A tryptophan sits in a loop of methionine aminopeptidase, in a site rich in aromatic rings and acidic side chains. This enzyme, from candidate phyla bacteria, is the target for a 65-residue minibinder. Every structure and binding outcome here is computed, and nothing has been measured.

Target: MAAVIKTKAEIASMRKGGRLLAEILSDIVAEVKPGITTEDLDNRARALCKKHSVKPAFYGYFDYPAYICVGIDDVAIHGMPSKSDVLVEGQIISIDMGIIFEDLYLDHATTVAVGSIDSKAERFLSSSKLALQAGIKNAKVGGYVGDISNAIETVASMSGYSVITEMTGHGVGRSLHEDPSIPCFGKKGTGEMLKEGMTLAIEAMINEGDSELIHLDDGWTTLTADGKRSALYEHTVLISKKGPEILTIR

Starting binder: MEFVEEIARLFPEDDARAQIFPYRRSDGSERFTFVVDTPEGVYILSVTYDPDTGRIVRIRLHRRL

Here is the predicted structure of the unmutated complex.
Amino acid sequence: MAAVIKTKAEIASMRKGGRLLAEILSDIVAEVKPGITTEDLDNRARALCKKHSVKPAFYGYFDYPAYICVGIDDVAIHGMPSKSDVLVEGQIISIDMGIIFEDLYLDHATTVAVGSIDSKAERFLSSSKLALQAGIKNAKVGGYVGDISNAIETVASMSGYSVITEMTGHGVGRSLHEDPSIPCFGKKGTGEMLKEGMTLAIEAMINEGDSELIHLDDGWTTLTADGKRSALYEHTVLISKKGPEILTIR
Amino acid sequence: MEFVEEIARLFPEDDARAQIFPYRRSDGSERFTFVVDTPEGVYILSVTYDPDTGRIVRIRLHRRL
Repeated sequence: MAAVIKTKAEIASMRKGGRLLAEILSDIVAEVKPGITTEDLDNRARALCKKHSVKPAFYGYFDYPAYICVGIDDVAIHGMPSKSDVLVEGQIISIDMGIIFEDLYLDHATTVAVGSIDSKAERFLSSSKLALQAGIKNAKVGGYVGDISNAIETVASMSGYSVITEMTGHGVGRSLHEDPSIPCFGKKGTGEMLKEGMTLAIEAMINEGDSELIHLDDGWTTLTADGKRSALYEHTVLISKKGPEILTIR
Repeated sequence: MEFVEEIARLFPEDDARAQIFPYRRSDGSERFTFVVDTPEGVYILSVTYDPDTGRIVRIRLHRRL
């Protein structure tokens, strides 16, 4: 299947939806503090979808029961919000959210501190953000998916971290998942060629320790096998002749 | 590679297709991540293979969100 090239009208809608999603995610992140639950964050996401008249992209997908995915510390991806998961100072938490705006899908995630965190955690988050930034910087017209993937992998490995290999970034826009798939590992110059008008959910999925995951019986939640922390950063990005344009930005 | 081709035969072209991403782990084992598009949604099939023993060490199937 070939990657979907978005029309000018679709891109305009995705720019507007991207700004809304960035605002929504920022407002959810503003609620992160010791003592709240991950269900509290999901309730906030639901309220913000109503406020901005956008639909959640995750809710109901394979019967997923929430508006966001969350991951405290060693919870890597697809963690489900729960009233039993109380945030504690010193943790890190990933928050991943998708919306549907004017029939277009947007996807965005970040990982943040719960209160004050130590210098090892600060370095881990900073390096993981840099991995995403490096991937996006290489998302150029006429380049390749492998250029993005290699950049993410290289920053992670140079920082002493590993990448998650059991999940990928993806095309996004007319549906939540489109071609191409964008792994966090790869070789420069390989994979699908990047064309103007592609819109990509580029994800840096970084483990502090080894890449190995454990999959829980709830059908969604993954943990790092070694109990070390995992970080997720994601933007929806337009591939443009003027360079990559982050759509999920205020 | 015969192993990858055998796995690919599990995904008939008219109902589903897979994108396949090989990764060499530091211990020498290989992980094949299959991104499988189906009418119900996208699945990830992850297969870890040890070329020294010729055995599959792990298979995981999970849903992509």

That tryptophan is target W220. Swaps always refer to the binder, and each mutant is compared with the template, the best design so far.

The first mutant is R31H/V42I. R31 hydrogen-bonds to target T165 and forms salt bridges with E166 and E212, while V42 touches target Y61 and H177. Predicted affinity is maintained, and the template stays. H31 makes no lasting contact and I42 keeps the valine's partners, suggesting those salt bridges are dispensable.

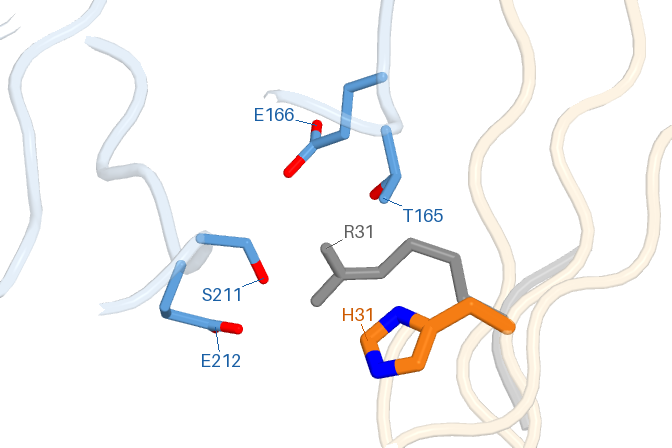
R31H near target T165, E166 and E212, with the old side chain gray, the new one orange and target residues blue. These views use one predicted model apiece and draw its polar contacts as dashes; the text goes by what most predictions agree on, which may be fewer bonds.

Y43E/R60I changes a tyrosine resting on target F62 and an arginine lying against target H215. The pair appears to compromise predicted binding severely. No reliable complex emerges, and neither swap can be blamed alone.

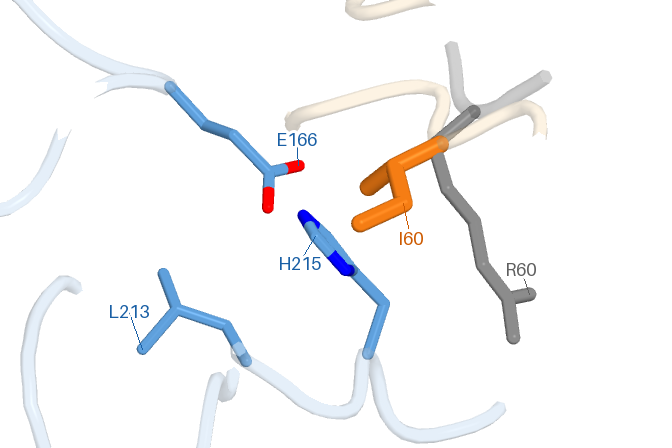
R60I overlaid on the template's pose, near target E166, L213 and H215.

In E40N/L65Y, E40 touches target F62. The terminal L65 nestles among target F58, Y61, Y64, C69, H78 and W220, its backbone hydrogen-bonded to H78 and H177. This combination strongly disfavors modelled binding. With no dependable pose, one can only guess that tyrosine overfills the leucine's pocket.

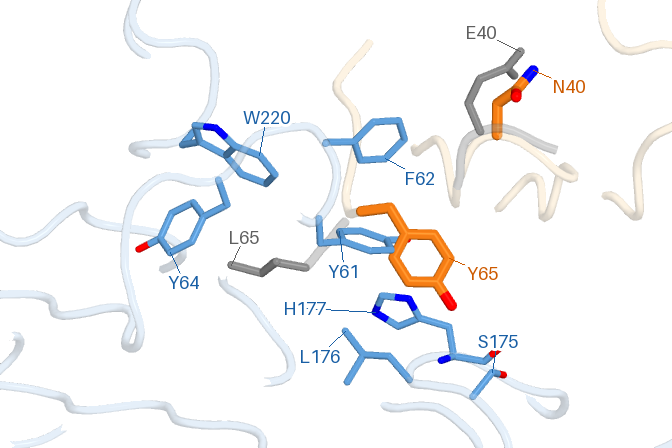
E40N/L65Y overlaid on the template's pose, near target Y61, F62, H177 and W220.

R31S/V42I revisits the arginine beside target E166 and E212 and the valine beside Y61 and H177. Expected affinity holds level, so the template is unchanged. S31 has no steady partner and I42 again mimics valine. Binder R60 now pairs with target E212, perhaps compensating.

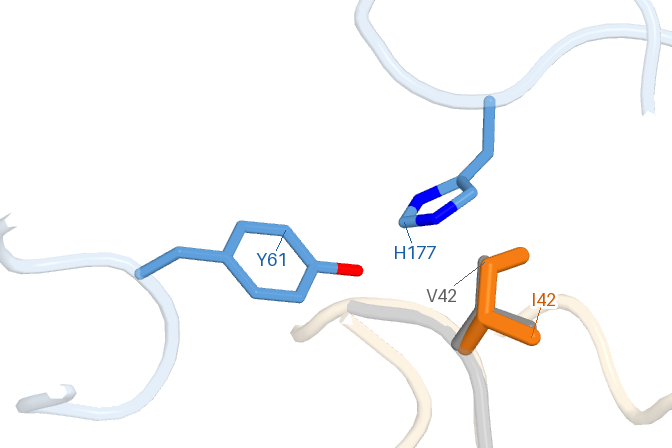
V42I beside target Y61 and H177.

Q19K replaces a glutamine that hydrogen-bonds to target D179 and S181. It appears to hurt predicted binding badly, leaving no trustworthy pose. Lysine could plausibly pair with the aspartate, so the contacts offer no clear explanation.

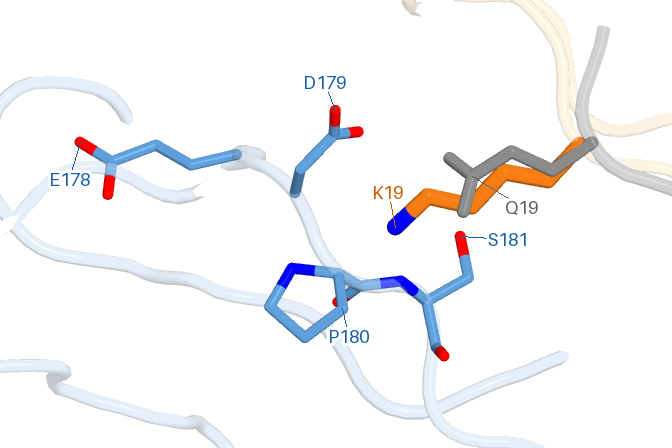
Q19K overlaid on the template's pose, near target D179 and S181.

G41V adds a side chain to a strand glycine that only grazes target Y61 and F62. The swap disfavors modelled binding. The mutant has no well-defined pose; valine may crowd those rings or disturb the binder's own strand.

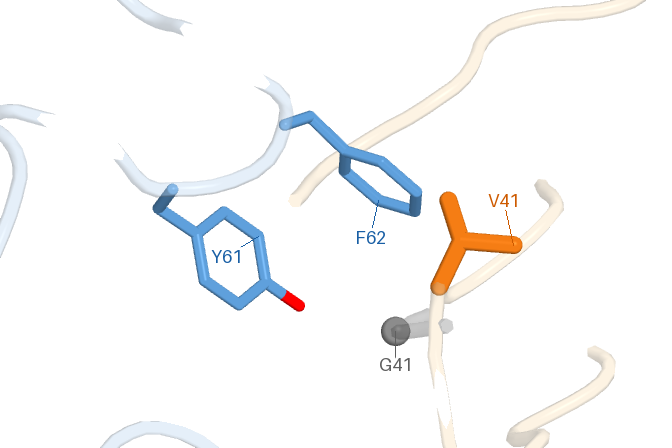
G41V overlaid on the template's pose, beside target Y61 and F62.

R31V, alone, removes the arginine's bonds to target T165, E166 and E212. Predicted affinity improves, and this becomes the template. V31 merely brushes T165, so new contacts hardly explain the gain. Valine suits strands better than histidine or serine and may steady the binder's sheet.

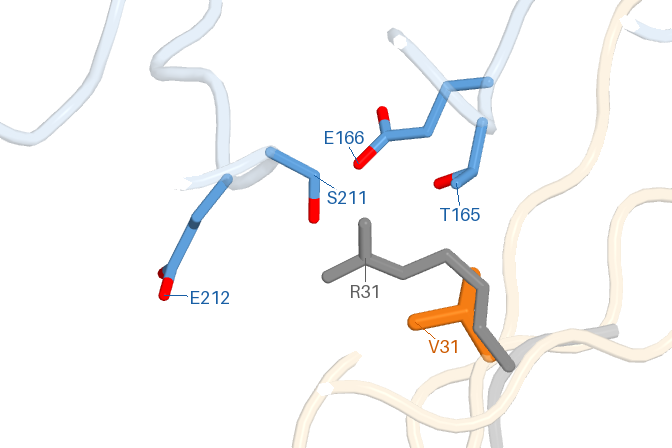
R31V near target T165, E166 and E212.

F21L/L65T shrinks two hydrophobic residues: F21, lying over target S181, P183 and F185, and L65 in its aromatic pocket. Computed binding appears to suffer greatly. No convincing complex forms, possibly because smaller side chains leave one or both surfaces poorly covered.

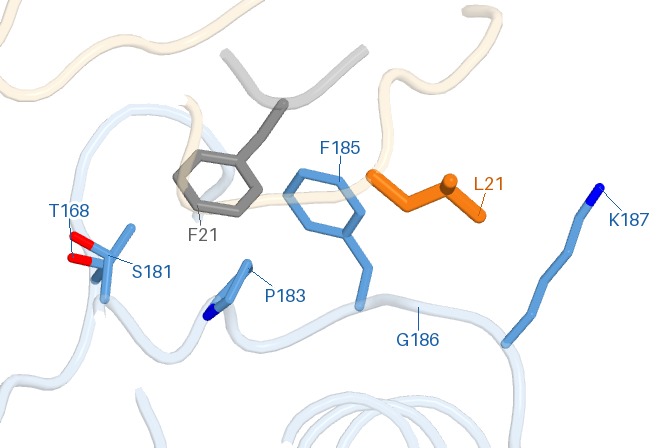
F21L overlaid on the template's pose, near target S181, P183 and F185.

P12R/R63P pairs a helix position lacking steady target contact with R63, which touches target F62, G219 and W220 and hydrogen-bonds to the backbone of the first two. The pair favors predicted binding, and both swaps join the template. R12 makes no lasting contact, P63 sits against F62 and W220, and binder S46 gains a hydrogen bond to target E166. Proline may suit those rings while stiffening the tail, though its contribution is not isolated.

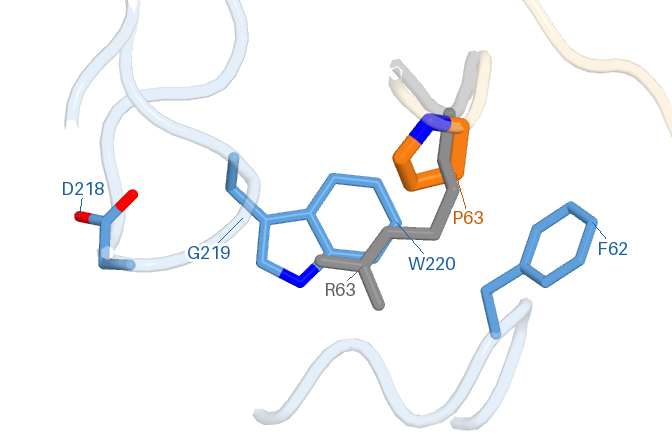
R63P beside target F62, G219 and W220.

Q19K/R60V alters the glutamine bonded to target D179 and S181 and the arginine against target H215. Modelled affinity is unchanged, and neither swap is kept. K19 forms a salt bridge with D179, and V60 still touches H215. Lysine's earlier failure therefore seems to depend on the surrounding sequence.

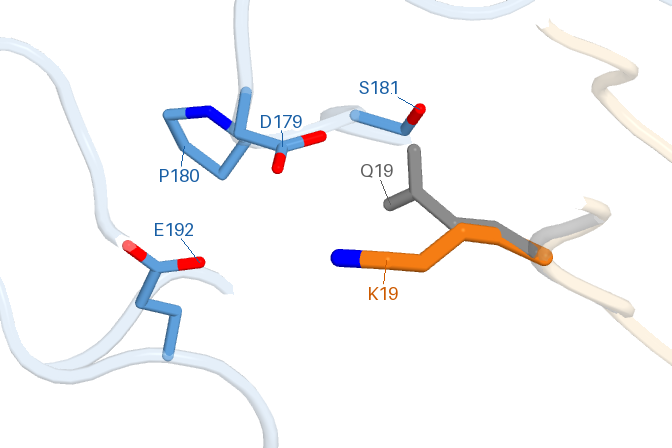
Q19K near target D179 and S181.

R25Q/P63L changes an arginine resting on target E212 and the proline against target F62 and W220. It appears to weaken predicted binding. Q25 hydrogen-bonds to target S211, and L63 keeps both aromatic partners. Losing proline's rigidity could be the cost, as could losing a positive charge near E212.

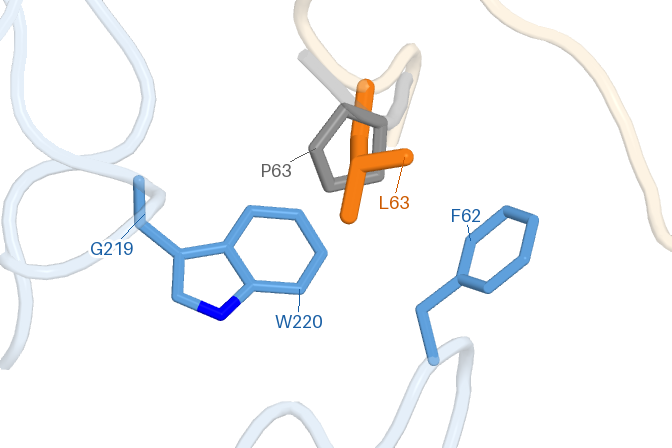
P63L beside target F62, G219 and W220.

R60V/H62R replaces two residues that lie against target H215, with H62 also hydrogen-bonding to it. Together they favor computed binding and make a new template. Both still touch H215, and R62 extends to target G219 and hydrogen-bonds to the backbone of L216. That longer reach may outweigh a lost salt bridge between binder R58 and target E212, but neither swap is tested alone.

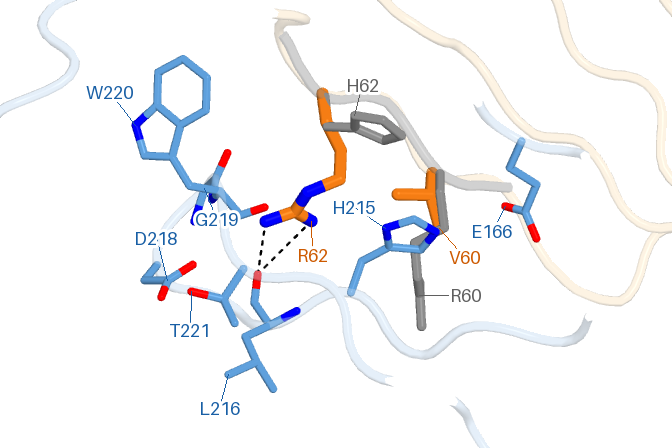
R60V/H62R near target H215, L216 and G219.

E40R/Y43L changes two residues that lean on target F62. Expected affinity stays about the same, as does the template. Both newcomers keep the contact, suggesting that this ring accepts varied neighbors.

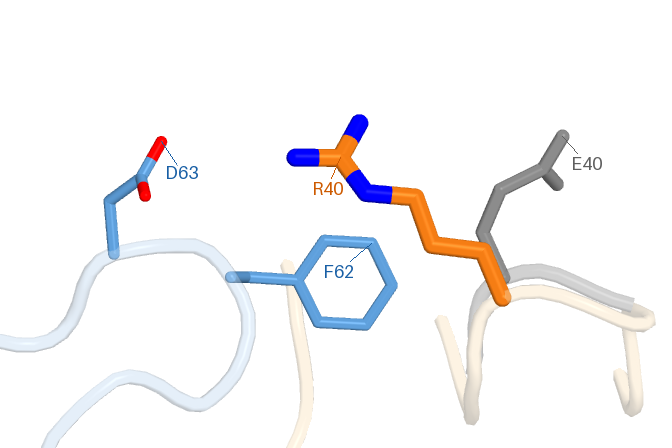
E40R near target F62 and D63.

In T33N/L65E, T33 touches target E166 and hydrogen-bonds to the backbone of T165, while L65 fills the aromatic pocket. Predicted binding appears to collapse, and no credible pose remains. Burying a charged side chain among those rings is probably costly, although N33 may share the blame.

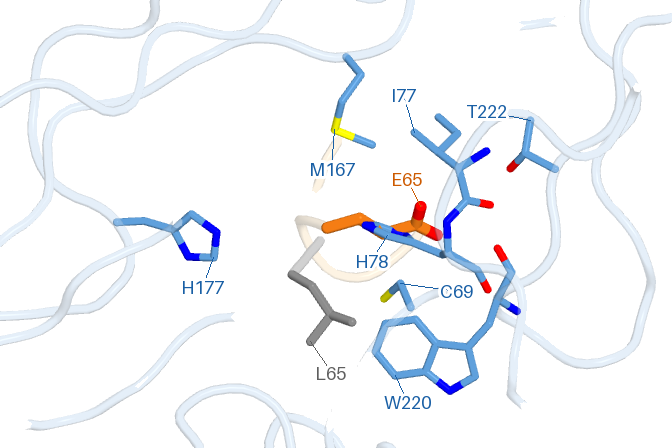
L65E overlaid on the template's pose, near target H78, H177 and W220.

F21Y/Y43R alters the ring on target T168, S181 and P183 and the ring on target F62. Its influence on modelled binding is neutral, and it is set aside. Y21 keeps S181 and P183 but loses T168, and R43 still meets F62. Tyrosine presumably preserves enough of the flat contact surface.

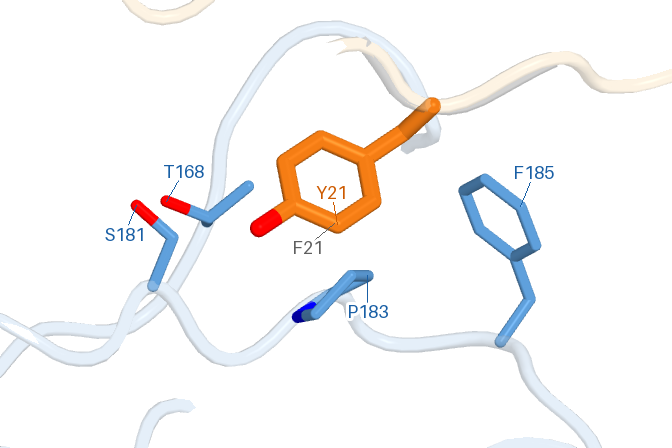
F21Y near target T168, S181 and P183.

E40M/R64I changes E40, beside target F62, and R64, which touches target M167, hydrogen-bonds to H177 and the T168 backbone, and forms a salt bridge with E203. Predicted affinity worsens. M40 keeps F62, while I64 contacts H78, M167 and H177 without any of those polar bonds, a likely source of the loss. Binder I44 also loses touch with target M167.

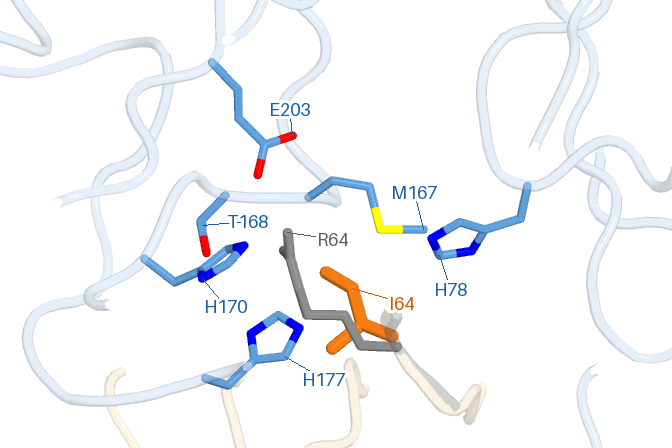
R64I among target H78, M167, T168, H177 and E203.

L45Y enlarges a strand residue with no steady target contact. It appears neutral for computed binding and is not kept. Y45 finds no partner either, which probably explains the indifference.

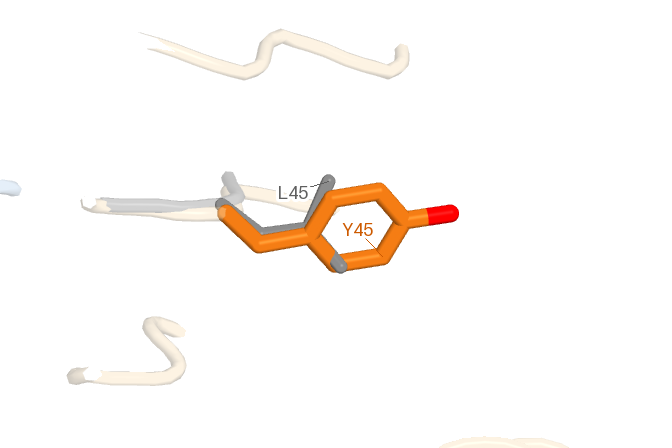
L45Y, with no target residue close enough to draw.

Y43E/R64Q changes the tyrosine on target F62 and the arginine bonded to target T168, H177 and E203. The effect on predicted binding is neutral, so the template stands. E43 still touches F62, and Q64 loses the salt bridge but keeps M167 and the hydrogen bond to the T168 backbone. Since I44 loses target M167 here too, hydrogen bonding may be what separates glutamine from isoleucine. The tolerance of E43 also casts suspicion on R60I in the earlier pair, though the template differs.

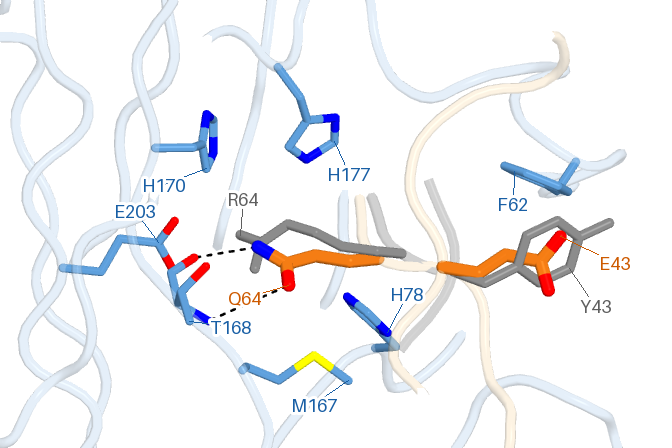
Y43E/R64Q near target F62, M167, T168, H177 and E203.

The best design overall carries P12R/R31V/R60V/H62R/R63P. It has a confidently modelled interface and is predicted to bind far better than the starting binder.

Final binder: MEFVEEIARLFREDDARAQIFPYRRSDGSEVFTFVVDTPEGVYILSVTYDPDTGRIVRIVLRPRL

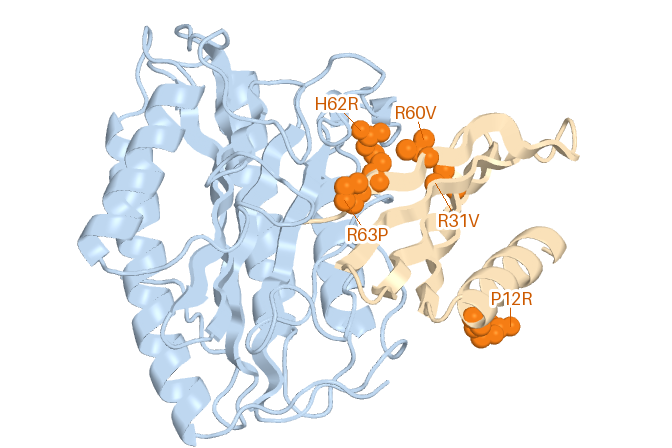
The final complex, with the target pale blue, the binder pale orange and the changed side chains as orange spheres.

The predictions favor a binder whose tail carries much of the interface. They favor leucine at binder position 65, among target F58, Y61, Y64, H78 and W220; tyrosine, threonine and glutamate each fare very badly there, though always alongside a second swap. Position 64 seems to need a hydrogen-bonding side chain, arginine or glutamine, that reaches the target T168 backbone. The best models also put proline at 63 against target F62 and W220, with valine at 60 and arginine at 62 around target H215.

Along the sheet, the predictions favor an aromatic ring at binder position 21 over target P183, and valine at 31 despite the nearby acids. Glutamine is the safer choice at 19, and threonine is worth retaining at 33. Positions 40, 43 and 45 look permissive. The things to avoid are bulk at G41, a purely hydrophobic residue at 64, and the assumption that every salt bridge to this target helps.